Student: The target is the phosphomevalonate dehydratase small subunit.

Target sequence: MIECRNISKGKAEGELIVSDEAISFLGGVDPETGVVIDPNHELKGQSIKDKILFIPGGKGSTVGSYVIFQMMKNNTAPKAIICLKAEPIIATGAIMSDIPMVDSPSSVEELVNGQMVEVDSDNGKIEIL

Starting minibinder: NFEEFYKELEKELKKILKNNGFKVKDYQFEELFELYIVLYFMMPDRLAESDESEEEVYKKFEKKFVEVVKFVLRINQ

This is the structural model for those sequences.
Amino acid sequence: MIECRNISKGKAEGELIVSDEAISFLGGVDPETGVVIDPNHELKGQSIKDKILFIPGGKGSTVGSYVIFQMMKNNTAPKAIICLKAEPIIATGAIMSDIPMVDSPSSVEELVNGQMVEVDSDNGKIEIL
Amino acid sequence: NFEEFYKELEKELKKILKNNGFKVKDYQFEELFELYIVLYFMMPDRLAESDESEEEVYKKFEKKFVEVVKFVLRINQ
């Protein structure tokens, strides 16, 4: 059981998709597909749709919050987001889109790509499943 | 005109902050205003897709934006 900080309420479980590179949602993710399209991002060509997304944070324009909102409307958003440190762009997008989000996990070594987890933002926990 | 539009948005943000008892520093207000402008442009899509009244949609928007304000204040403390 990993402790974390509540950013956007809710609970979700799914498969982790992990990167140590921040994502710019405006220009870096296609909101119609959930596919990372930034040519320089290690996740290029992979979809974050319905995954538990673990990244250090977001970057780029505040318009990225609106891109996350578009993803929710298109059913291409991640099920939940884990950040090292939440930043306003991603946090705003998650809150406005009802996507569960946490940051500051007490341990990161178990949060590996492909691992099944449950994010419980309401109780500030991540469970390895 | 854009200047009058932005003055109205600024006034609305100040009202939300005051009504909810938030006290913010100038740089926090500037950050919140940028976020508010972006979220405000979400409203036509929300209104077009909702069965709810305009008043209910706006209430939900304000409630969610209050959560954004709480987040910003935690980052800057």
């Amino acid at each position: 059981m990993i402790e974390c900080r509540n950013i956007s309420k809710g609970k979700a479980e799914g498969e982790l998709i992990v990167s140590d590179e921040a994502i710019s949602f405006l220009g870096g993710v296609d909101p119609e597909t959930g596919v990372v399209i930034d040519p320089n991002h290690e996740l290029k060509g992979q979809s974050i749709k319905d995954k538990i997304l673990f990244i250090p944070g977001g970057k780029g324009s505040t318009v990225g919050s609106y891109v996350i909102f578009q993803m929710m409307k298109n059913n291409t958003a991640p099920k939940a987001i884990i950040c090292l440190k939440a930043e306003p762009i991603i946090a705003t997008g998650a809150i406005m889109s009802d996507i569960p989000m946490v940051d500051s996990p007490s341990s990161v070594e178990e949060l590996v790509n492909g691992q099944m987890v449950e994010v419980d933002s309401d109780n500030g926990k991540i469970e390895i499943l | 005109n854009f200047e009058e539009f932005y003055k109205e948005l600024e006034k609305e943000l100040k009202k939300i902050l005051k009504n909810n008892g938030f006290k913010v520093k100038d740089y926090q207000f500037e950050e919140l205003f940028e976020l508010y402008i972006v979220l405000y442009f979400m409203m036509p899509d929300r209104l077009a897709e909702s069965d709810e009244s305009e008043e209910e949609v706006y209430k939900k928007f304000e409630k969610k934006f209050v959560e954004v304000v709480k987040f910003v204040l935690r980052i800057n403390q």

All structures and binding outcomes here are computed predictions, not experimental measurements.

The binder's Glu67, in helix 3, rests against the target's Ile95. Would you expect p.Glu67Val to help the binder engage the target?

Tutor: Yes, it is predicted to help, and this mutant becomes the parent sequence. Val67 keeps the Ile95 contact, and a nonpolar side chain probably suits that neighbor better than a carboxylate. Elsewhere, the binder's Glu34 gains a hydrogen bond to target Thr62, while its Asp45 loses one to Tyr66.

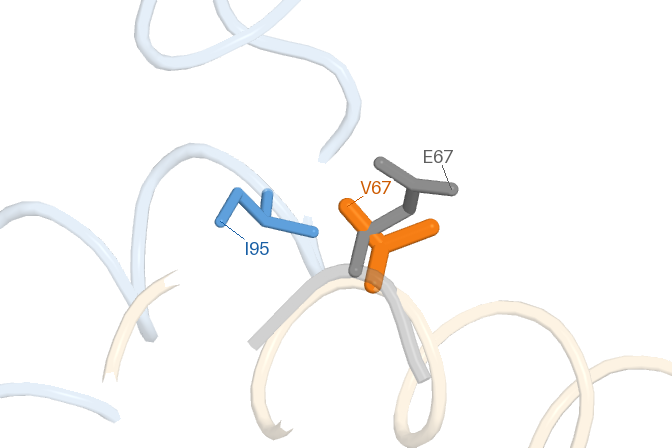
Close-up of p.Glu67Val beside target Ile95, with the old side chain gray, the new one orange and target residues blue. Throughout, dashed lines are the polar contacts of just the one model drawn; the text goes by what most predictions agree on, which may be fewer bonds.

Student: Binder Arg46, in helix 2, lies against target Phe69, and its backbone hydrogen-bonds to Lys73. What consequence does p.Arg46Glu have?

Tutor: Predicted binding becomes much stronger, so the mutation joins Val67 in the parent sequence. Glu46 forms a salt bridge with Lys73. Replacing a positive charge near that lysine with a negative one likely turns repulsion into attraction.

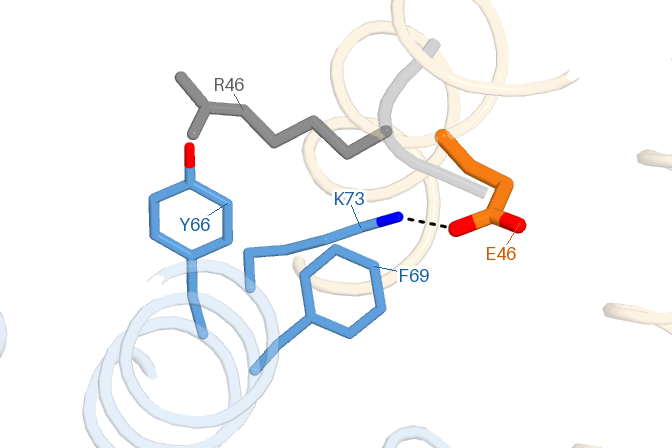
Close-up of p.Arg46Glu with target Tyr66, Phe69 and Lys73.

Student: Leu35, in the binder's helix 2, touches target Pro88 and Thr92. What is the impact of p.Leu35Lys on binding strength?

Tutor: Computed strength decreases sharply. Lys35 reaches Pro88 but loses Thr92. The likely cost is putting a charge, which prefers water, against a largely nonpolar patch.

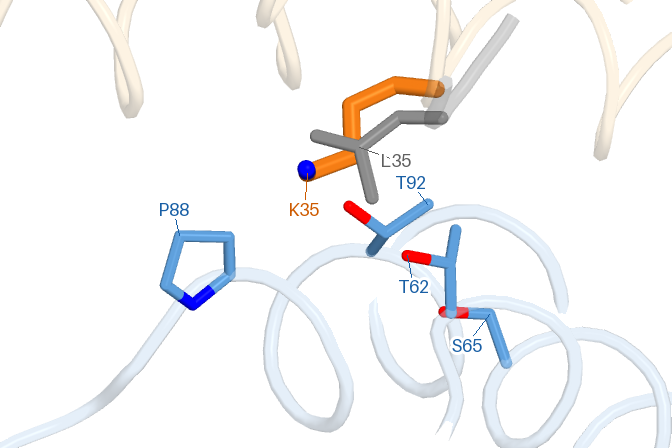
Close-up of p.Leu35Lys with target Thr62, Ser65, Pro88 and Thr92.

Student: Lys23 sits in a binder loop, with no lasting target contact. Does p.Lys23Thr make a better binder?

Tutor: No, it is predicted to be about the same, and the parent keeps lysine. Thr23 also stays clear of the target, which probably explains the indifference.

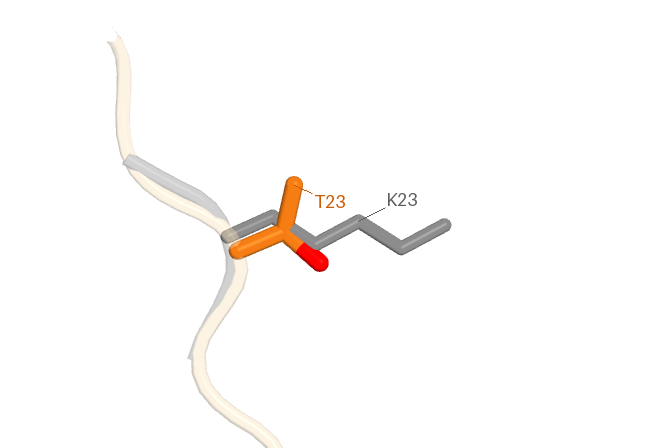
Close-up of p.Lys23Thr, with no target residue near enough to be drawn.

Student: Back to binder Leu35, against target Pro88 and Thr92. Is p.Leu35Arg an upgrade over the parent sequence?

Tutor: No, it is a large predicted downgrade. Like lysine, arginine keeps Pro88 and loses Thr92, and the binder's Val38 and Met42 also come away from target Ser65. Together, these mutants suggest that a long, positive side chain is a poor substitute for leucine here.

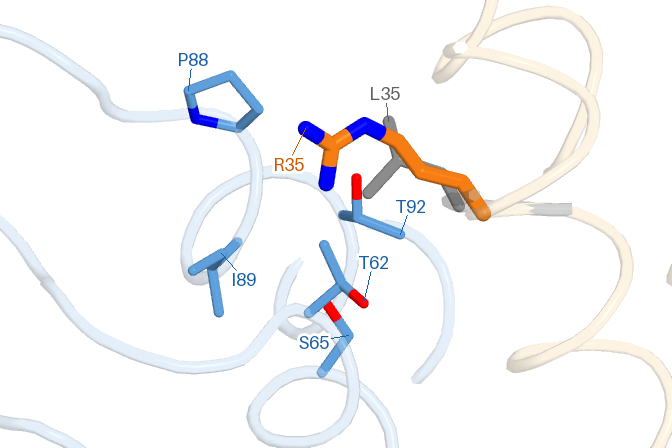
Close-up of p.Leu35Arg with target Thr62, Ser65, Pro88, Ile89 and Thr92.

Student: Binder Lys64, in helix 3, lies against target Met96, hydrogen-bonds to its backbone and forms a salt bridge with Asp98. Would you expect p.Lys64Leu to help?

Tutor: No, it should hinder engagement, according to the prediction. Leu64 touches Ile95 and Met96 but can make neither polar interaction. The added nonpolar contact apparently does not repay that loss, so lysine stays.

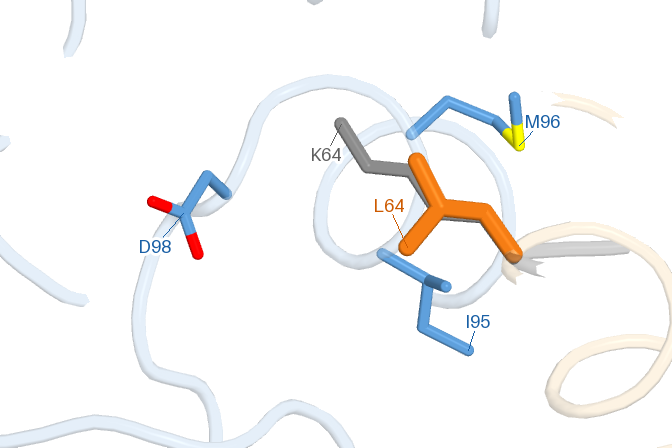
Close-up of p.Lys64Leu with target Ile95, Met96 and Asp98.

Student: A turn along that helix, binder Val68 sits against target Thr92 and Ile95. What does p.Val68Phe do to binding?

Tutor: Predicted binding becomes much weaker. The mutant cannot be placed reliably on the target, so its contacts are unknown. One plausible explanation is that the ring is too bulky for the space valine fills.

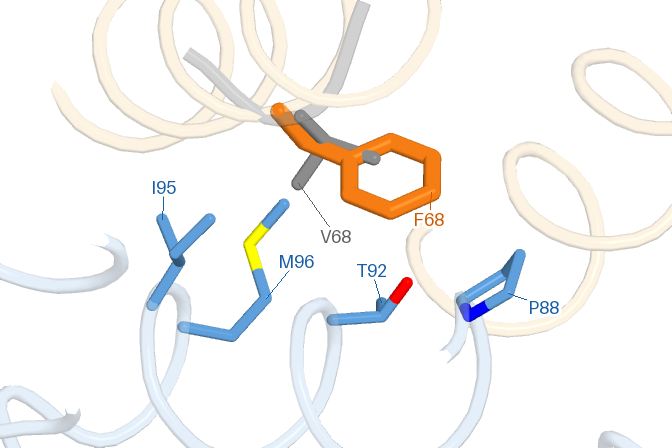
Close-up of p.Val68Phe with target Pro88, Thr92, Ile95 and Met96.

Student: Val72, also in the binder's helix 3, only grazes target Pro88. How does p.Val72Met affect binding strength?

Tutor: Modelled strength decreases. Met72 makes fuller contact with Pro88, but the binder's Leu35 loses that same proline, and its Met42 loses Ser65. The longer side chain may displace a neighbor that was already doing the job.

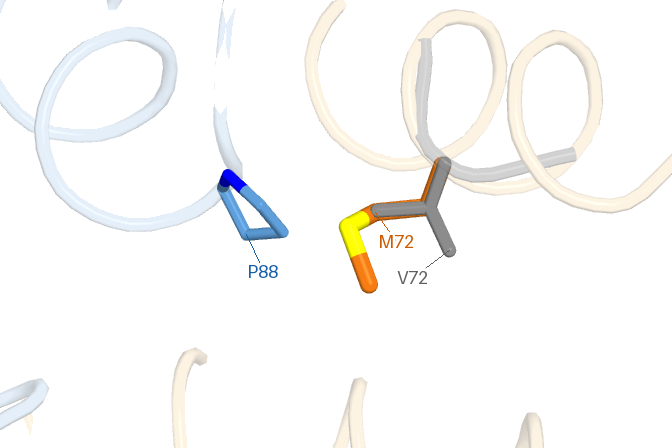
Close-up of p.Val72Met with target Pro88.

Student: Binder Leu39, in helix 2, contacts target Met96. Does p.Leu39Asn make a better binder?

Tutor: No, a worse one by prediction. Asn39 hydrogen-bonds to target Ser65 but leaves Met96, while binder Leu35 loses Pro88 and Val38 shifts its contacts. A new hydrogen bond seems a poor trade for hydrophobic packing here, perhaps because asparagine must shed water to form it.

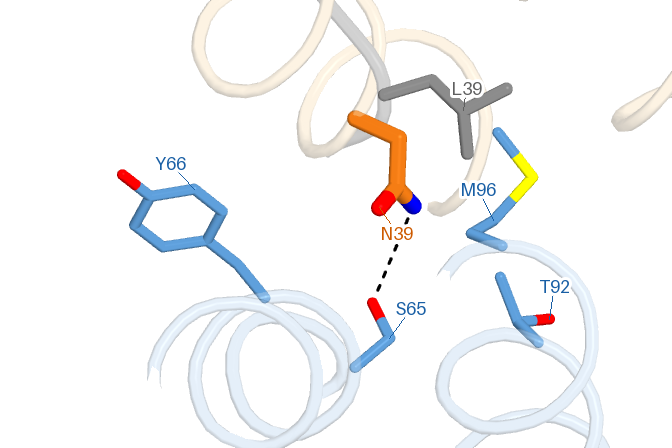
Close-up of p.Leu39Asn with target Ser65, Tyr66, Thr92 and Met96.

Student: Next door, binder Val38 nestles against target Thr62, Ser65 and Tyr66. Is p.Val38Lys an upgrade?

Tutor: No, it is a steep downgrade in predicted binding. Lys38 hydrogen-bonds to Thr62 but gives up valine's packing. The binder's Met42 loses Ser65 and Phe69, while its Met43 moves onto Tyr66, Phe69 and Met96. That suggests the helix has to reseat itself around the long, charged side chain.

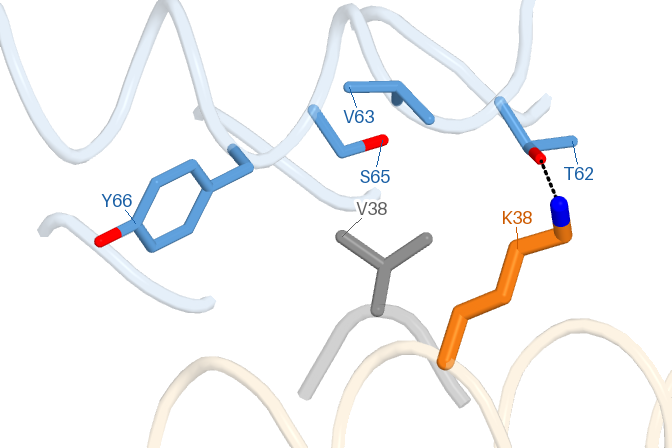
Close-up of p.Val38Lys with target Thr62, Val63, Ser65 and Tyr66.

Student: Binder Glu34, in helix 2, just brushes target Thr62 in the parent sequence. Would you expect p.Glu34Gln to help?

Tutor: No, predicted engagement seems unaffected, and Glu34 stays. Gln34 has no persistent target contact, so the charge at this marginal position appears to matter little.

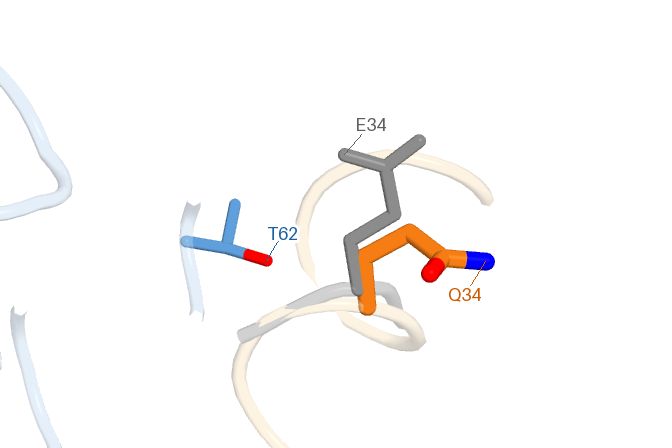
Close-up of p.Glu34Gln with target Thr62.

Student: Returning to binder Val38, against target Thr62, Ser65 and Tyr66, what consequence does p.Val38Ala have?

Tutor: Binding is predicted to become weaker, though the drop is smaller than with lysine. Ala38 only skims Thr62 and Tyr66. The site seems to need a compact nonpolar side chain that is still large enough to fill it.

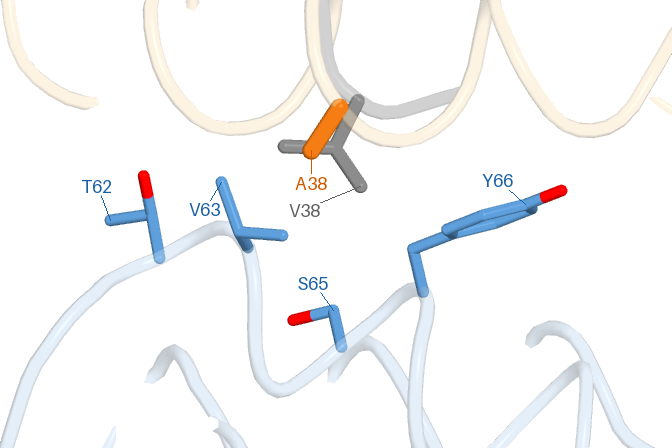
Close-up of p.Val38Ala with target Thr62, Val63, Ser65 and Tyr66.

Student: Phe41, in the binder's helix 2, makes only glancing contact with target Tyr66. What is the impact of p.Phe41Leu?

Tutor: Predicted binding strength increases, and Leu41 enters the parent sequence. It settles properly against Tyr66. Leucine remains hydrophobic, and its smaller, branched shape probably fits beside the tyrosine more easily than a rigid ring does.

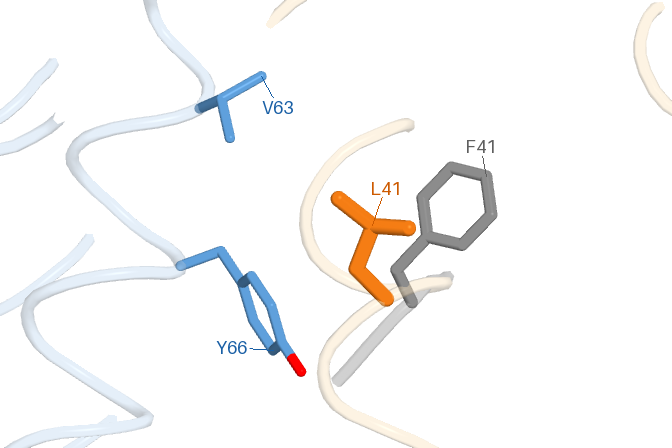
Close-up of p.Phe41Leu with target Val63 and Tyr66.

Student: Binder Leu39 still touches target Met96. Does p.Leu39Ile make a better binder?

Tutor: No, the prediction is essentially no different, so leucine remains. Ile39 keeps Met96 and adds Thr92, while binder Leu35 trades Pro88 for Thr92 and Leu41 loses Tyr66. Set beside the asparagine mutant, this suggests that hydrophobic character matters more here than exact branching.

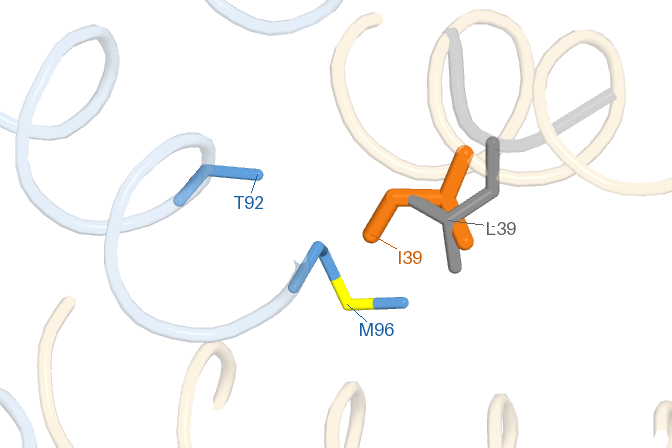
Close-up of p.Leu39Ile with target Thr92 and Met96.

Student: Binder Glu46 has its salt bridge with target Lys73. Is p.Glu46Ser an upgrade?

Tutor: No, it is a major predicted downgrade. Ser46 is short and neutral, and hardly reaches Phe69 or Lys73. Losing the salt bridge is the likely cause, which implies that glutamate does more than simply remove arginine's positive charge.

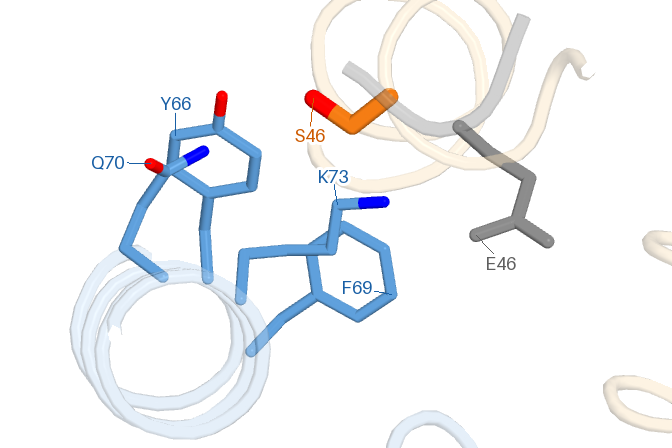
Close-up of p.Glu46Ser with target Tyr66, Phe69, Gln70 and Lys73.

Student: Binder Leu41 rests on target Tyr66. Would you expect p.Leu41Ala to help engagement?

Tutor: No, it is expected to hinder it severely. Ala41 still touches Tyr66, but the binder's Asp45 no longer lies against that ring. A methyl group probably covers too little of it. With phenylalanine also predicted to trail leucine, an intermediate size seems to fit best.

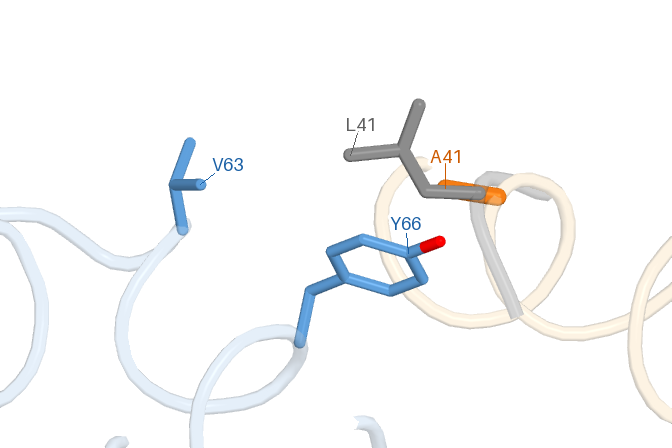
Close-up of p.Leu41Ala with target Val63 and Tyr66.

Student: Phe65, in the binder's helix 3, has only a faint contact with target Met96. What consequence does p.Phe65Ile have?

Tutor: Computed binding becomes far weaker. Ile65 meets Met96 just as faintly, so its own target contact does not explain this. Elsewhere, binder Leu41 and Asp45 lose Tyr66, and Phe61 loses Phe69. The ring may brace the binder's helices so that other residues line up.

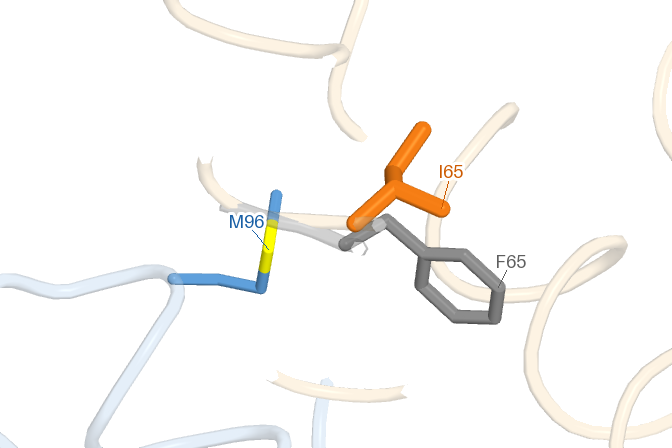
Close-up of p.Phe65Ile with target Met96.

Student: Binder Phe71, in helix 3, lies among target Ile7, Ala86, Glu87, Pro88 and Ala91. How does p.Phe71Leu affect binding strength?

Tutor: Predicted strength decreases. Leu71 retains Ile7 and Ala91 but loses the rest, although binder Arg74 gains a hydrogen bond to the backbone of target Asn6. The broad aromatic ring probably spans this site in a way leucine cannot.

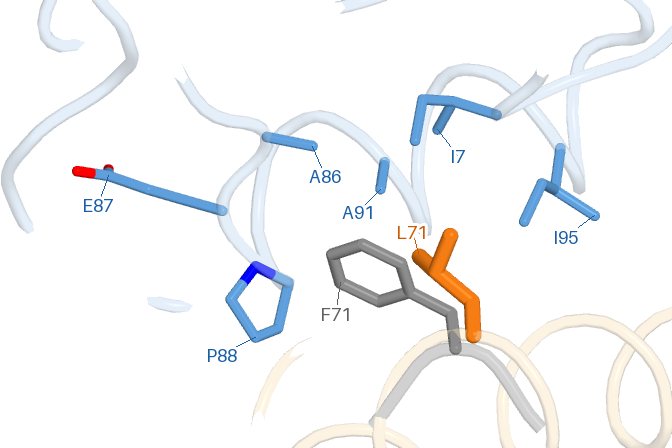
Close-up of p.Phe71Leu with target Ile7, Ala86, Glu87, Pro88, Ala91 and Ile95.

Student: Consider binder Glu46 again, paired with target Lys73. Does p.Glu46Lys make a better binder?

Tutor: No, a much worse one in the prediction. Lys46 hydrogen-bonds to Tyr66, touches Phe69 and makes a backbone hydrogen bond to Lys73, but the salt bridge is gone. Binder Leu35 and Val38 lose packing too. Arginine, serine and lysine all trail glutamate, pointing to negative charge as the useful feature.

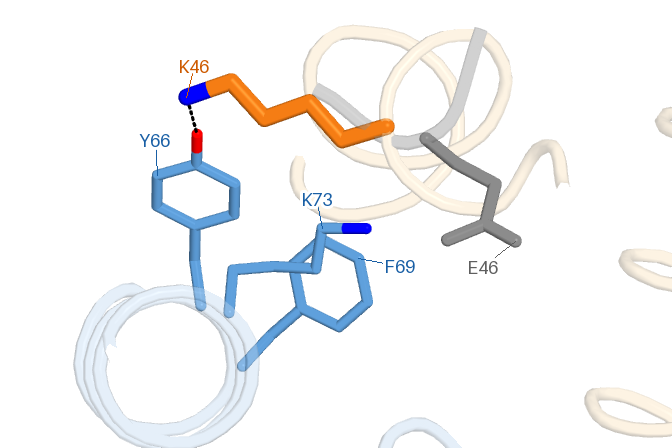
Close-up of p.Glu46Lys with target Tyr66, Phe69 and Lys73.

Student: Which design comes out best overall?

Tutor: The one carrying p.Phe41Leu/p.Arg46Glu/p.Glu67Val. It is predicted to bind far better than the starting design, and its interface is modelled with confidence.

Final sequence: NFEEFYKELEKELKKILKNNGFKVKDYQFEELFELYIVLYLMMPDELAESDESEEEVYKKFEKKFVVVVKFVLRINQ

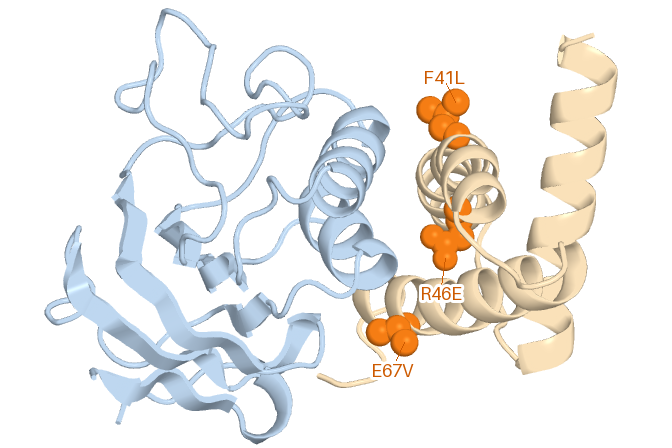
The whole final complex, with the target pale blue, the binder pale orange and side chains that differ from the start as orange spheres.

Student: So what does this target want from a binder?

Tutor: The predictions favor well-fitted hydrophobic side chains, flanked by complementary charges. On binder helix 2, that means leucine at 35 against target Pro88, valine at 38 by Thr62 and Tyr66, leucine or isoleucine at 39 against Met96, and leucine at 41 on Tyr66. On helix 3, they favor valine at 67 and 68 by Ile95, and phenylalanine at 71 between Ile7 and Pro88. Binder Met42 and Phe61 also meet target Phe69 and Met96, though no mutant tests them.

For charges, the predictions favor binder Glu46, which joins Glu49 in pairing with target Lys73, and binder Lys64, which engages Asp98 and the Met96 backbone.

They argue against positive charge at binder positions 35, 38 and 46, asparagine at 39, extra bulk at 68 or 72, and alanine at 38 or 41. They also favor keeping the binder's Phe65, despite how little of the target it touches.